Reading side-chain changes in a nanobody against NirD

How do you get a nanobody to grip a surface where acidic side chains sit right beside greasy ones? Covering hydrocarbon usually pays, but covering a charge costs water, and something has to compensate. That is the problem posed by NirD, the nitrite reductase small subunit from Glutamicibacter. Every structure and outcome here is a computer prediction, with nothing measured at the bench.

Target sequence: MSTQIEEDTSEATLSLEPLCRSAELERGWGEALWLETTQLALFRTEEDAFFATSHHCPTSGAKVMARGILGDTVVDGDSVATVACPLHKEVYRLDTGECLNADSLPLPVQRLMEIEGQLWMEQIK

Starting nanobody: QVQLVESGGGLVQAGGSLRLSCAASGSTLSNSIVGWYRQAPGKQRELVAAIPSERLKIYADSVKGRFTLSRDNAKNTVYLQMNSLKPEDTAVYYCNVQSSYNYWGQGTQVTVSS

The predicted pose of the binder on its target:
């Protein structure tokens, strides 16, 4: 059984690529994932939202984001999931990657979709 | 706090149409993964259609070509237009919003009679 992806645009082909099972991630924690040329940090929030980020802290360059501290805050009236770099406590929104408490480059992030226990990452070819 | 209100379900004859709505309050949908799931009696909940990003829509094979998913960001509402309905489409349909949290509506019943 496969999920078929239908483009909503006339020019680009988008696909969902499988990553791992959602059960492999513990609630409230991050996990490092090594893909060919990229190191990712995968997070599962207490409320079962899933995110991928770069494993590199944008401020220090250190490969530490999978050990980041999950949290939340309110931005413009909305509750927003966050992750803090464990070294210097820069706080990044998990939905946009924007840093909330320092002048930092954004953390690359992507929301992950869970379908029947499988996590999927959006890719453009 | 996000609140999701589904509407538009009901009883319809095979071949008919229904339009489901999911209105969100307490947060905007524009930065969220939004979708519809359904659960028929005795079956597992399954994906029907989703908008994983602003430019990508996905559909289950069983509904492709018959169902159309759309989003109206000004009304903070997602719609599922269901055409050419079949008895096997009978289920409780749930709205799902994945943002910083994973929110579910309470469901709306769709019943398709033969």
């Amino acid at each position: 059984m496969s999920t078929q992806i239908e483009e909503d645009t006339s020019e680009a082909t988008l696909s969902l690529e499988p990553l791992c099972r959602s059960a492999e991630l513990e609630r409230g924690w991050g996990e490092a994932l090594w893909l060919e040329t990229t190191q990712l940090a995968l997070f599962r929030t207490e409320e079962d939202a899933f995110f991928a980020t770069s494993h590199h802290c944008p401020t220090s360059g250190a490969k530490v984001m999978a050990r980041g501290i999950l949290g939340d805050t309110v931005v413009d009236g909305d509750s927003v999931a966050t992750v803090a770099c464990p070294l210097h406590k820069e706080v990044y929104r998990l939905d946009t990657g924007e840093c909330l408490n320092a002048d930092s480059l954004p953390l690359p992030v992507q929301r992950l979709m869970e379908i029947e226990g499988q996590l999927w990452m959006e890719q453009i070819k | 706090q996000v609140q999701l209100v589904e509407s538009g379900g009901g009883l319809v004859q095979a071949g008919g149409s229904l339009r489901l709505s999911c209105a969100a309050s307490g947060s905007t949908l524009s930065n969220s993964i939004v979708g519809w799931y359904r659960q028929a009696p005795g079956k597992q909940r399954e994906l029907v259609a989703a908008i994983p990003s602003e430019r990508l829509k996905i559909y289950a094979d069983s509904v492709k070509g018959r169902f159309t998913l759309s989003r109206d960001n000004a009304k903070n509402t997602v719609y599922l237009q269901m055409n050419s309905l079949k008895p096997e489409d009978t289920a409780v349909y749930y709205c799902n919003v994945q943002s910083s949290y994973n929110y579910w509506g309470q469901g709306t019943q769709v019943t398709v009679s033969s």

Numbering is sequential along each chain rather than following an antibody scheme. All substitutions are in the binder, and each trial is compared with the parent sequence, meaning the best design so far.

Swap in p.Tyr101Val and you get a weaker predicted binder. In CDR3, Tyr101 lies against target Glu47 and Ser79 and hydrogen bonds to target Asp72 and Ser79. Valine has neither the ring's reach nor its hydroxyl, and this trial cannot tell which matters. The variant has no reliable placement on the target.

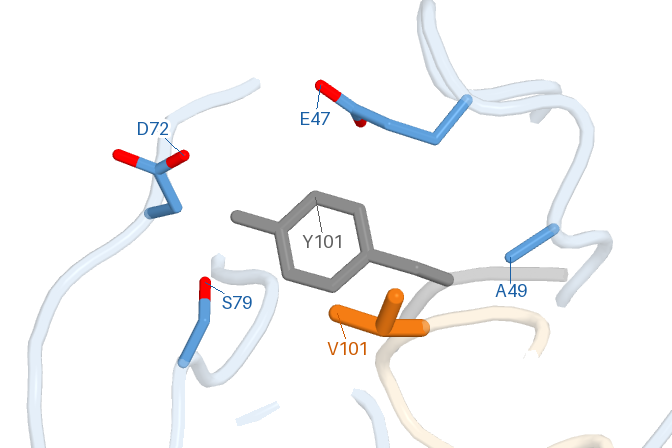
Position 101 in p.Tyr101Val near target Glu47, Asp72 and Ser79, with the old side chain gray, the new one orange and target residues blue. Each close-up shows one of several predicted models, with close polar atoms joined by dashes; a bond that most other predictions lack is treated as absent in the text.

The binder bearing p.Ser27Arg + p.Asn31Ala + p.Ser53His is predicted to underperform the parent sequence. In CDR1, Ser27 only grazes target Asp78, while Asn31 hydrogen bonds through its backbone to target Arg111. Ser53 in CDR2 bonds to target Glu122, and histidine may be too bulky to do likewise. With the new pose uncertain, no single substitution can be blamed.

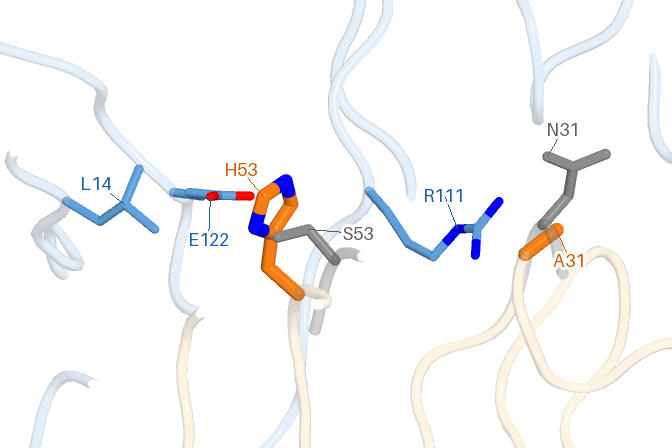
The p.Ser53His and p.Asn31Ala sites with target Leu14, Arg111 and Glu122.

For p.Ser32Asp + p.Leu56Phe + p.Gln98Phe, predicted binding deteriorates sharply. Leu56 in CDR2 rests on target Leu14, Leu16 and Glu122, whereas Ser32 and Gln98 just brush the area around target Arg111. Two new rings could crowd the interface, though there is no dependable pose to check that against.

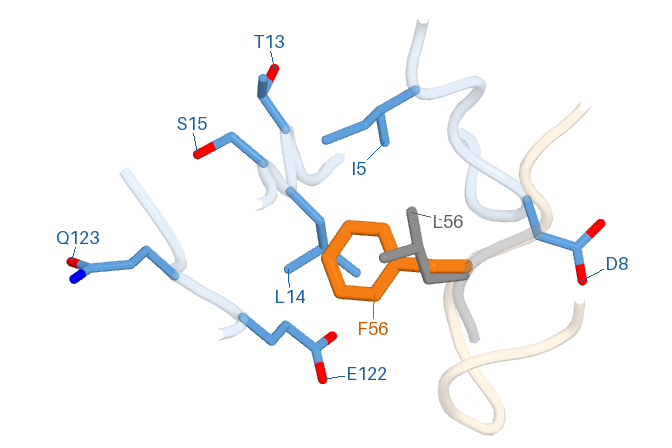
The p.Leu56Phe variant overlaid on the earlier design's pose, near target Leu14, Ser15 and Glu122.

Against the parent sequence, p.Gly26Arg + p.Ser53His + p.Asn102Val loses on predicted affinity. Gly26 in CDR1 hardly meets target Asp78, and Asn102 in CDR3 has no consistent partner. The new arrangement is unresolved, but this is a second loss involving His53, which makes disruption of the serine's bond to target Glu122 a reasonable suspect.

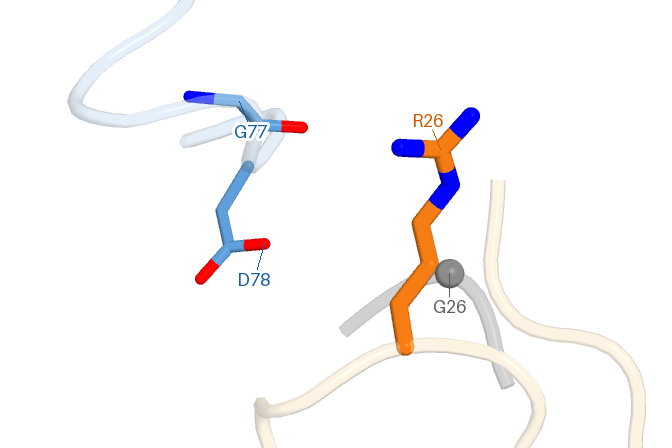
The p.Gly26Arg variant overlaid on the earlier design's pose, beside target Gly77 and Asp78.

Put in p.Ser100Asp and the modelled binding comes out weaker. Ser100 in CDR3 nestles against target Val80 and Ala81 and hydrogen bonds to the latter's backbone. Aspartate would bring a charge to that nonpolar spot and cannot donate a hydrogen bond as a hydroxyl does. That may be why the variant finds no convincing fit.

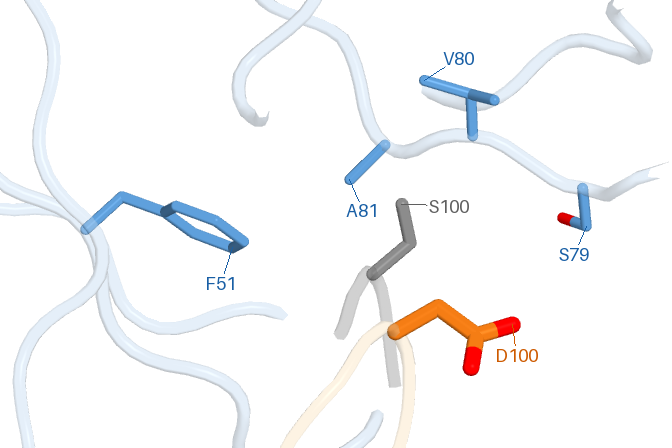
Close-up of p.Ser100Asp with target Phe51, Ser79, Val80 and Ala81.

The design carrying p.Thr28Ser + p.Leu56Trp + p.Ile58Val falls short of the parent sequence in predicted binding, and its placement is unclear. Thr28 only skims target Asp78, while Ile58 in CDR2 covers target Ile5, Leu16 and Met113. Both aromatic replacements for Leu56 have now appeared in losing sets, hinting at limited room beside target Leu14 and Leu16, although neither is tested alone.

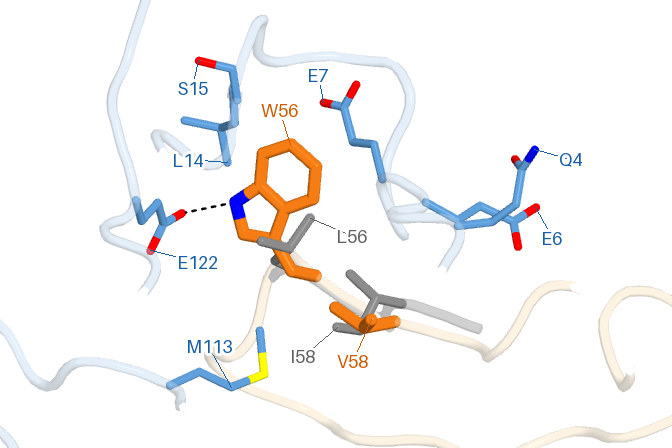
The p.Leu56Trp and p.Ile58Val sites with target Leu14, Met113 and Glu122.

With p.Ile33Glu + p.Ala50Asn + p.Ser53Asn, computed binding falls steeply. Ile33 in CDR1 and Ala50 in CDR2 both touch target Met113, and Ile33 also leans on target Arg111. Glutamate might seem a natural partner for that arginine, but these changes put polar groups against a methionine and alter the Ser53 hydrogen bond too. No trustworthy pose emerges to separate those effects.

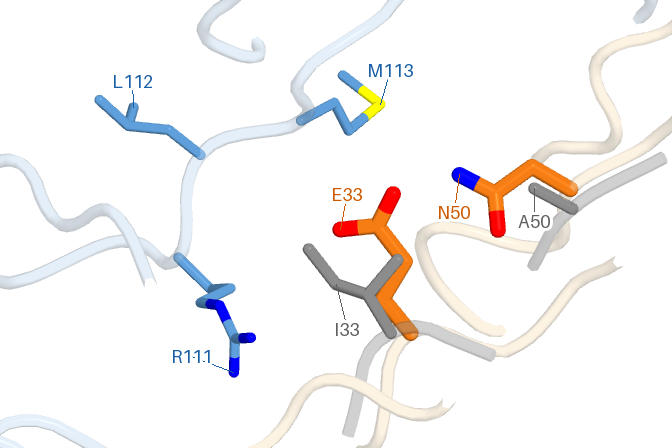
The p.Ile33Glu and p.Ala50Asn sites facing target Arg111, Leu112 and Met113.

Set against the parent sequence, p.Gly26Arg + p.Arg55Lys + p.Ile58Val wins on predicted affinity. Arg26 reaches where glycine could not, forming a salt bridge with target Asp78 and a hydrogen bond to the backbone of target Gly77. In CDR2, Arg55 made only glancing contact, whereas Lys55 lies along target Glu11 and Leu14 and bonds through its backbone to target Thr9. Val58 gives up target Leu16 but keeps Ile5 and Met113.

Placing positive charges by acidic residues plausibly helps, though the credit belongs to the set. Notice that Arg26 and Val58 each appeared in a losing combination earlier. All three substitutions are carried forward.

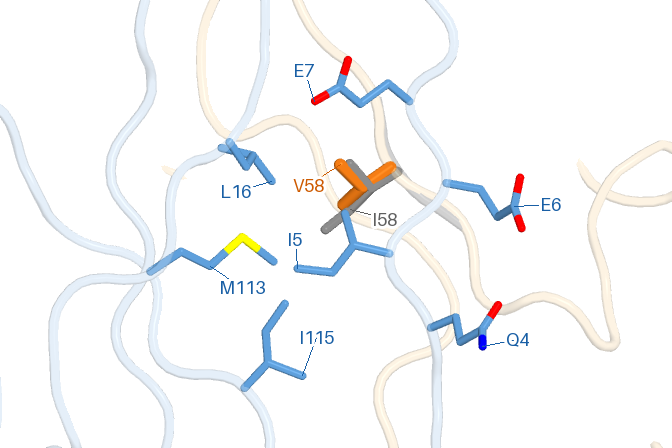
Close-up of p.Ile58Val with target Ile5, Leu16 and Met113.

Introduce p.Ser100Ala and the binder ends up weaker in the prediction. Alanine still sits on target Val80 and Ala81 and even adds Ser79, but the hydrogen bond to the Ala81 backbone is gone. Taken with the aspartate result, this suggests that the serine hydroxyl matters and that small size alone is not enough.

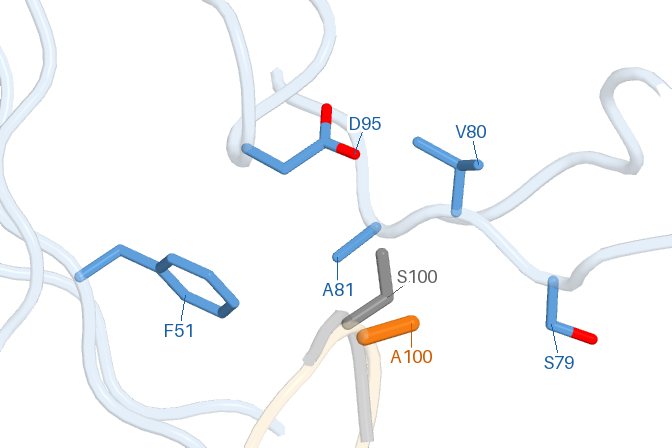
Close-up of p.Ser100Ala with target Ser79, Val80 and Ala81.

The binder with p.Ala50Met + p.Tyr59Gly + p.Asn102Ser is expected to do far worse than the parent sequence. Ala50 already touches target Met113, so a long methionine may not fit. Tyr59, in CDR2, contacts target Asp8 and shares a backbone hydrogen bond with target Glu6, which a flexible glycine could unsettle. Asn102 is only marginally near target Glu47 and Asp48. These explanations stay tentative because the variant cannot be placed with confidence.

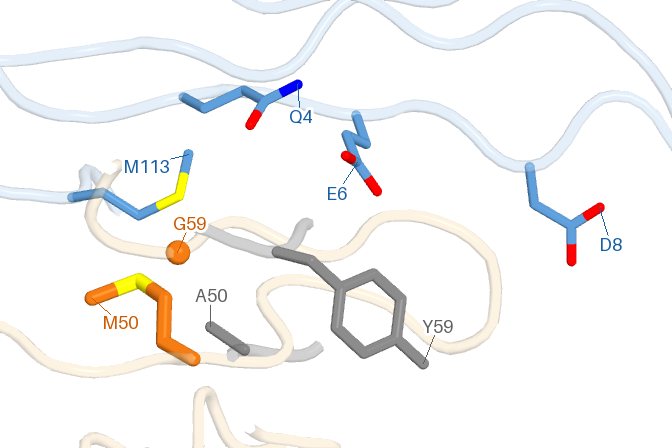
The p.Tyr59Gly and p.Ala50Met sites with target Glu6, Asp8 and Met113.

For p.Ser32Gly + p.Ile33Tyr + p.Asn102Tyr, modelled binding drops a long way, leaving no well-defined complex. Of the residues replaced, only Ile33 makes substantial contact, with target Arg111 and Met113. A tyrosine may be too large for that position, but a looser CDR1 or the other new ring could also contribute.

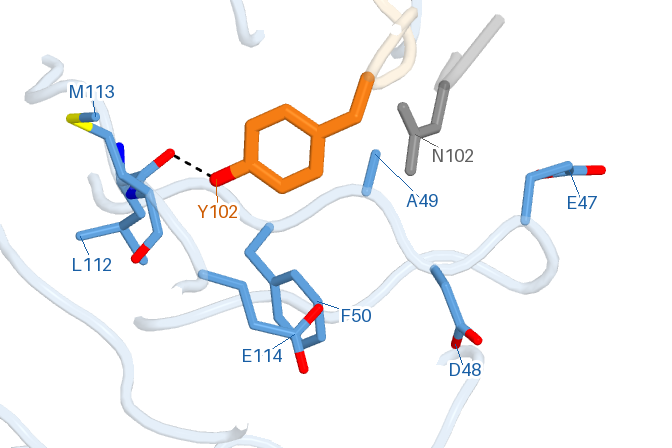
Close-up of p.Asn102Tyr with target Glu47, Asp48 and Ala49.

Compared with the parent sequence, p.Tyr101Phe comes out ahead on predicted affinity and is kept. The ring stays against target Glu47 and Ser79, while the hydrogen bond to target Asp72 disappears. Since valine loses here and phenylalanine wins, the ring seems to be the useful part. Perhaps the hydroxyl's bond does not repay the cost of shedding water.

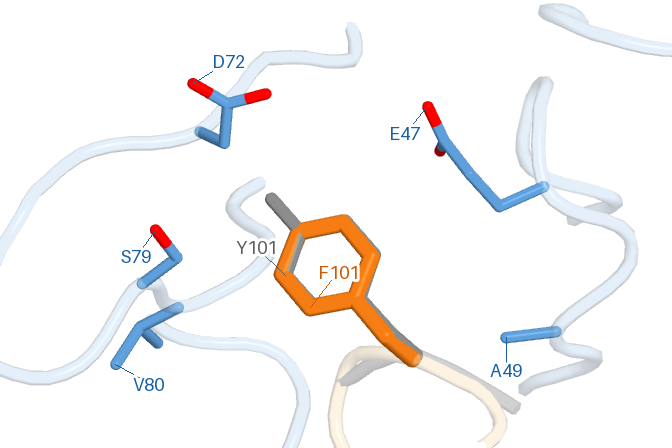
Close-up of p.Tyr101Phe with target Glu47, Asp72, Ser79 and Val80.

Bring in p.Ile33Gln + p.Ala50Val + p.Lys55Thr and you have a much weaker predicted binder. Lys55 in this parent forms a salt bridge with target Glu11, which threonine cannot do. Around target Met113, glutamine makes position 33 more polar and valine makes position 50 bulkier. Any of these could hurt, and the pose is too uncertain to say which.

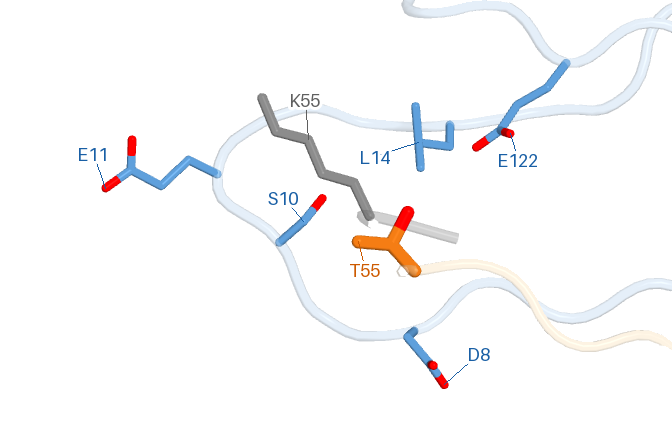
Close-up of p.Lys55Thr with target Glu11, Leu14 and Glu122.

The binder bearing p.Ala50Gly + p.Pro52Gly + p.Tyr59Val is predicted to outperform the parent sequence, so these CDR2 substitutions are carried forward. Locally they remove contact. Gly50 no longer holds target Met113, Gly52 largely lets go of the target Leu16 and Met113 that proline covered, and Val59 loses what had become a faint touch on target residues 4 to 6. Framework Leu47 also leaves target Met113.

The gains appear nearby. Binder Ser53 adds hydrogen bonds to the backbone of target Arg111 and, through its own backbone, to target Glu122, while binder Glu54 settles against target Gln110. My inference is that a slimmer, more flexible CDR2 can seat itself differently, although no substitution is isolated.

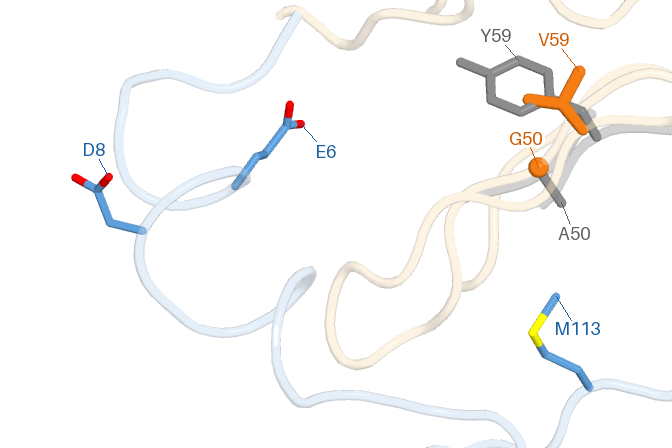
The p.Tyr59Val and p.Ala50Gly sites with target Glu6, Asp8 and Met113.

With p.Glu54Ala + p.Val58Ala + p.Asn102Leu, predicted binding worsens greatly and no clear pose remains. Glu54 lies against target Leu14, Gln110 and Glu122, and Val58 against target Met113, so the alanines strip away contact surface. Asn102 by now hydrogen bonds to target Arg111 and the backbones of target Glu47 and Asp48, a job that leucine's side chain cannot do.

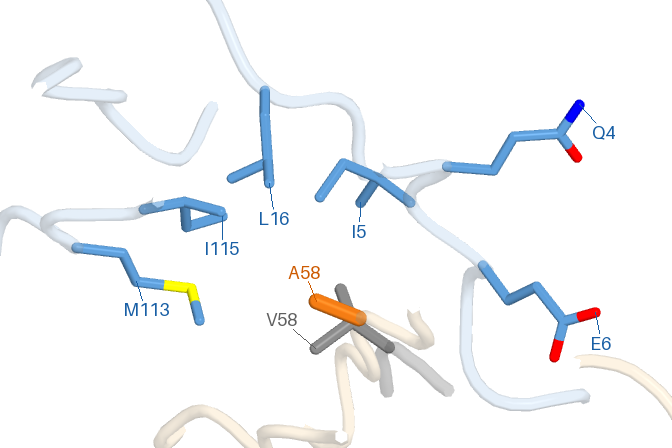
Close-up of p.Val58Ala with target Ile5, Leu16 and Met113.

Relative to the parent sequence, p.Leu29Phe + p.Asn31Glu + p.Ser100Gln loses heavily on computed affinity. Leu29 in CDR1 scarcely reaches target Asp95, but Asn31 now bonds to that residue's backbone, so Glu31 would probably put like charges together. Glutamine is likely too long to reproduce the Ser100 bond to target Ala81. The variant's doubtful placement leaves both ideas unconfirmed.

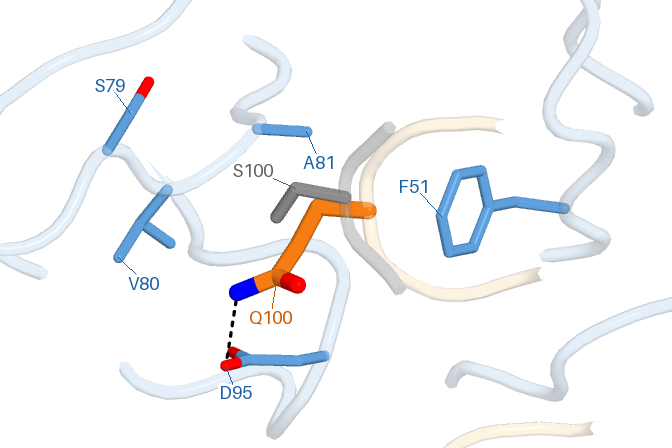
Close-up of p.Ser100Gln with target Val80, Ala81 and Asp95.

Swap in p.Arg26Gly + p.Lys55Arg + p.Phe101Tyr and the predicted binding is far weaker, with no settled pose. All three restore starting residues. Glycine cannot keep the salt bridge to target Asp78, and tyrosine returns a hydroxyl to the ring lying on target Glu47, Ser79 and Val80. Lys55 now bonds to target Glu122 through its backbone, so its contacts don't explain any preference over arginine. The result supports keeping these three as a group.

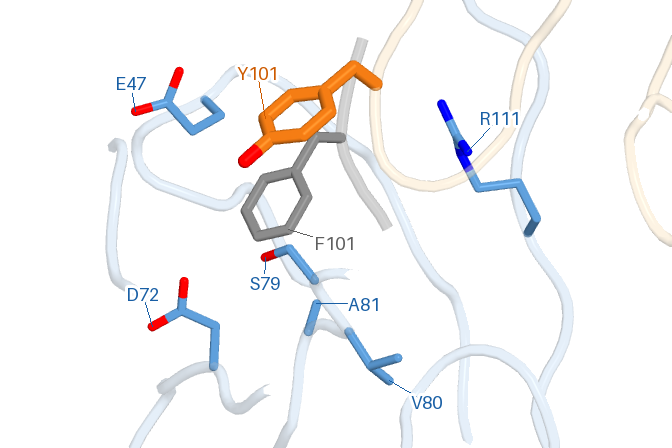
Close-up of p.Phe101Tyr with target Glu47, Asp72, Ser79 and Val80.

The best design overall is p.Gly26Arg + p.Ala50Gly + p.Pro52Gly + p.Arg55Lys + p.Ile58Val + p.Tyr59Val + p.Tyr101Phe. It is predicted to bind far better than the starting nanobody, though its modelled interface is only moderately certain.

Final sequence: QVQLVESGGGLVQAGGSLRLSCAASRSTLSNSIVGWYRQAPGKQRELVAGIGSEKLKVVADSVKGRFTLSRDNAKNTVYLQMNSLKPEDTAVYYCNVQSSFNYWGQGTQVTVSS

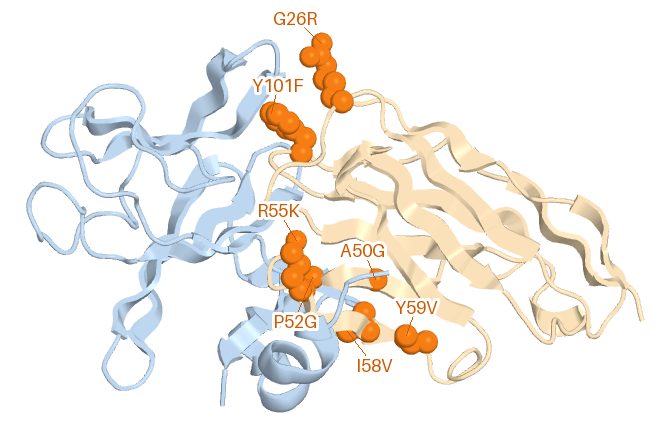
The whole final complex, with the target pale blue, the binder pale orange and side chains that differ from the start as orange spheres.

So what does this target want? The clearest predicted preferences, from single substitutions, are in the binder's CDR3: a small hydrogen bond donor, serine, at 100 for the backbone of target Ala81, and a plain aromatic ring at 101 over target Glu47, Ser79 and Val80. Beside them, the binder's polar Gln98 and Asn102 engage target Arg111.

The remaining advice rests on combined substitutions and modelled contacts. The predictions favor modest aliphatic side chains on the target's greasy patch, with binder Ile33 and Val58 on Met113 and binder Leu56 on Leu14 and Leu16. They favor glycines at binder positions 50 and 52 alongside Val59, with Ser53 retained and the backbone of binder residues 53 to 56 bonding to target Glu122. Positive charge suits the edges, where binder Arg26 meets target Asp78 and binder Lys57 meets target Glu6, and a neutral Asn31 suits target Asp95.

On the same evidence, avoid replacing the binder's Ser100 or shrinking its ring at 101. Be wary of added bulk at 50, 53 or 56, polar or bulky replacements at 33, and a negative charge at 31.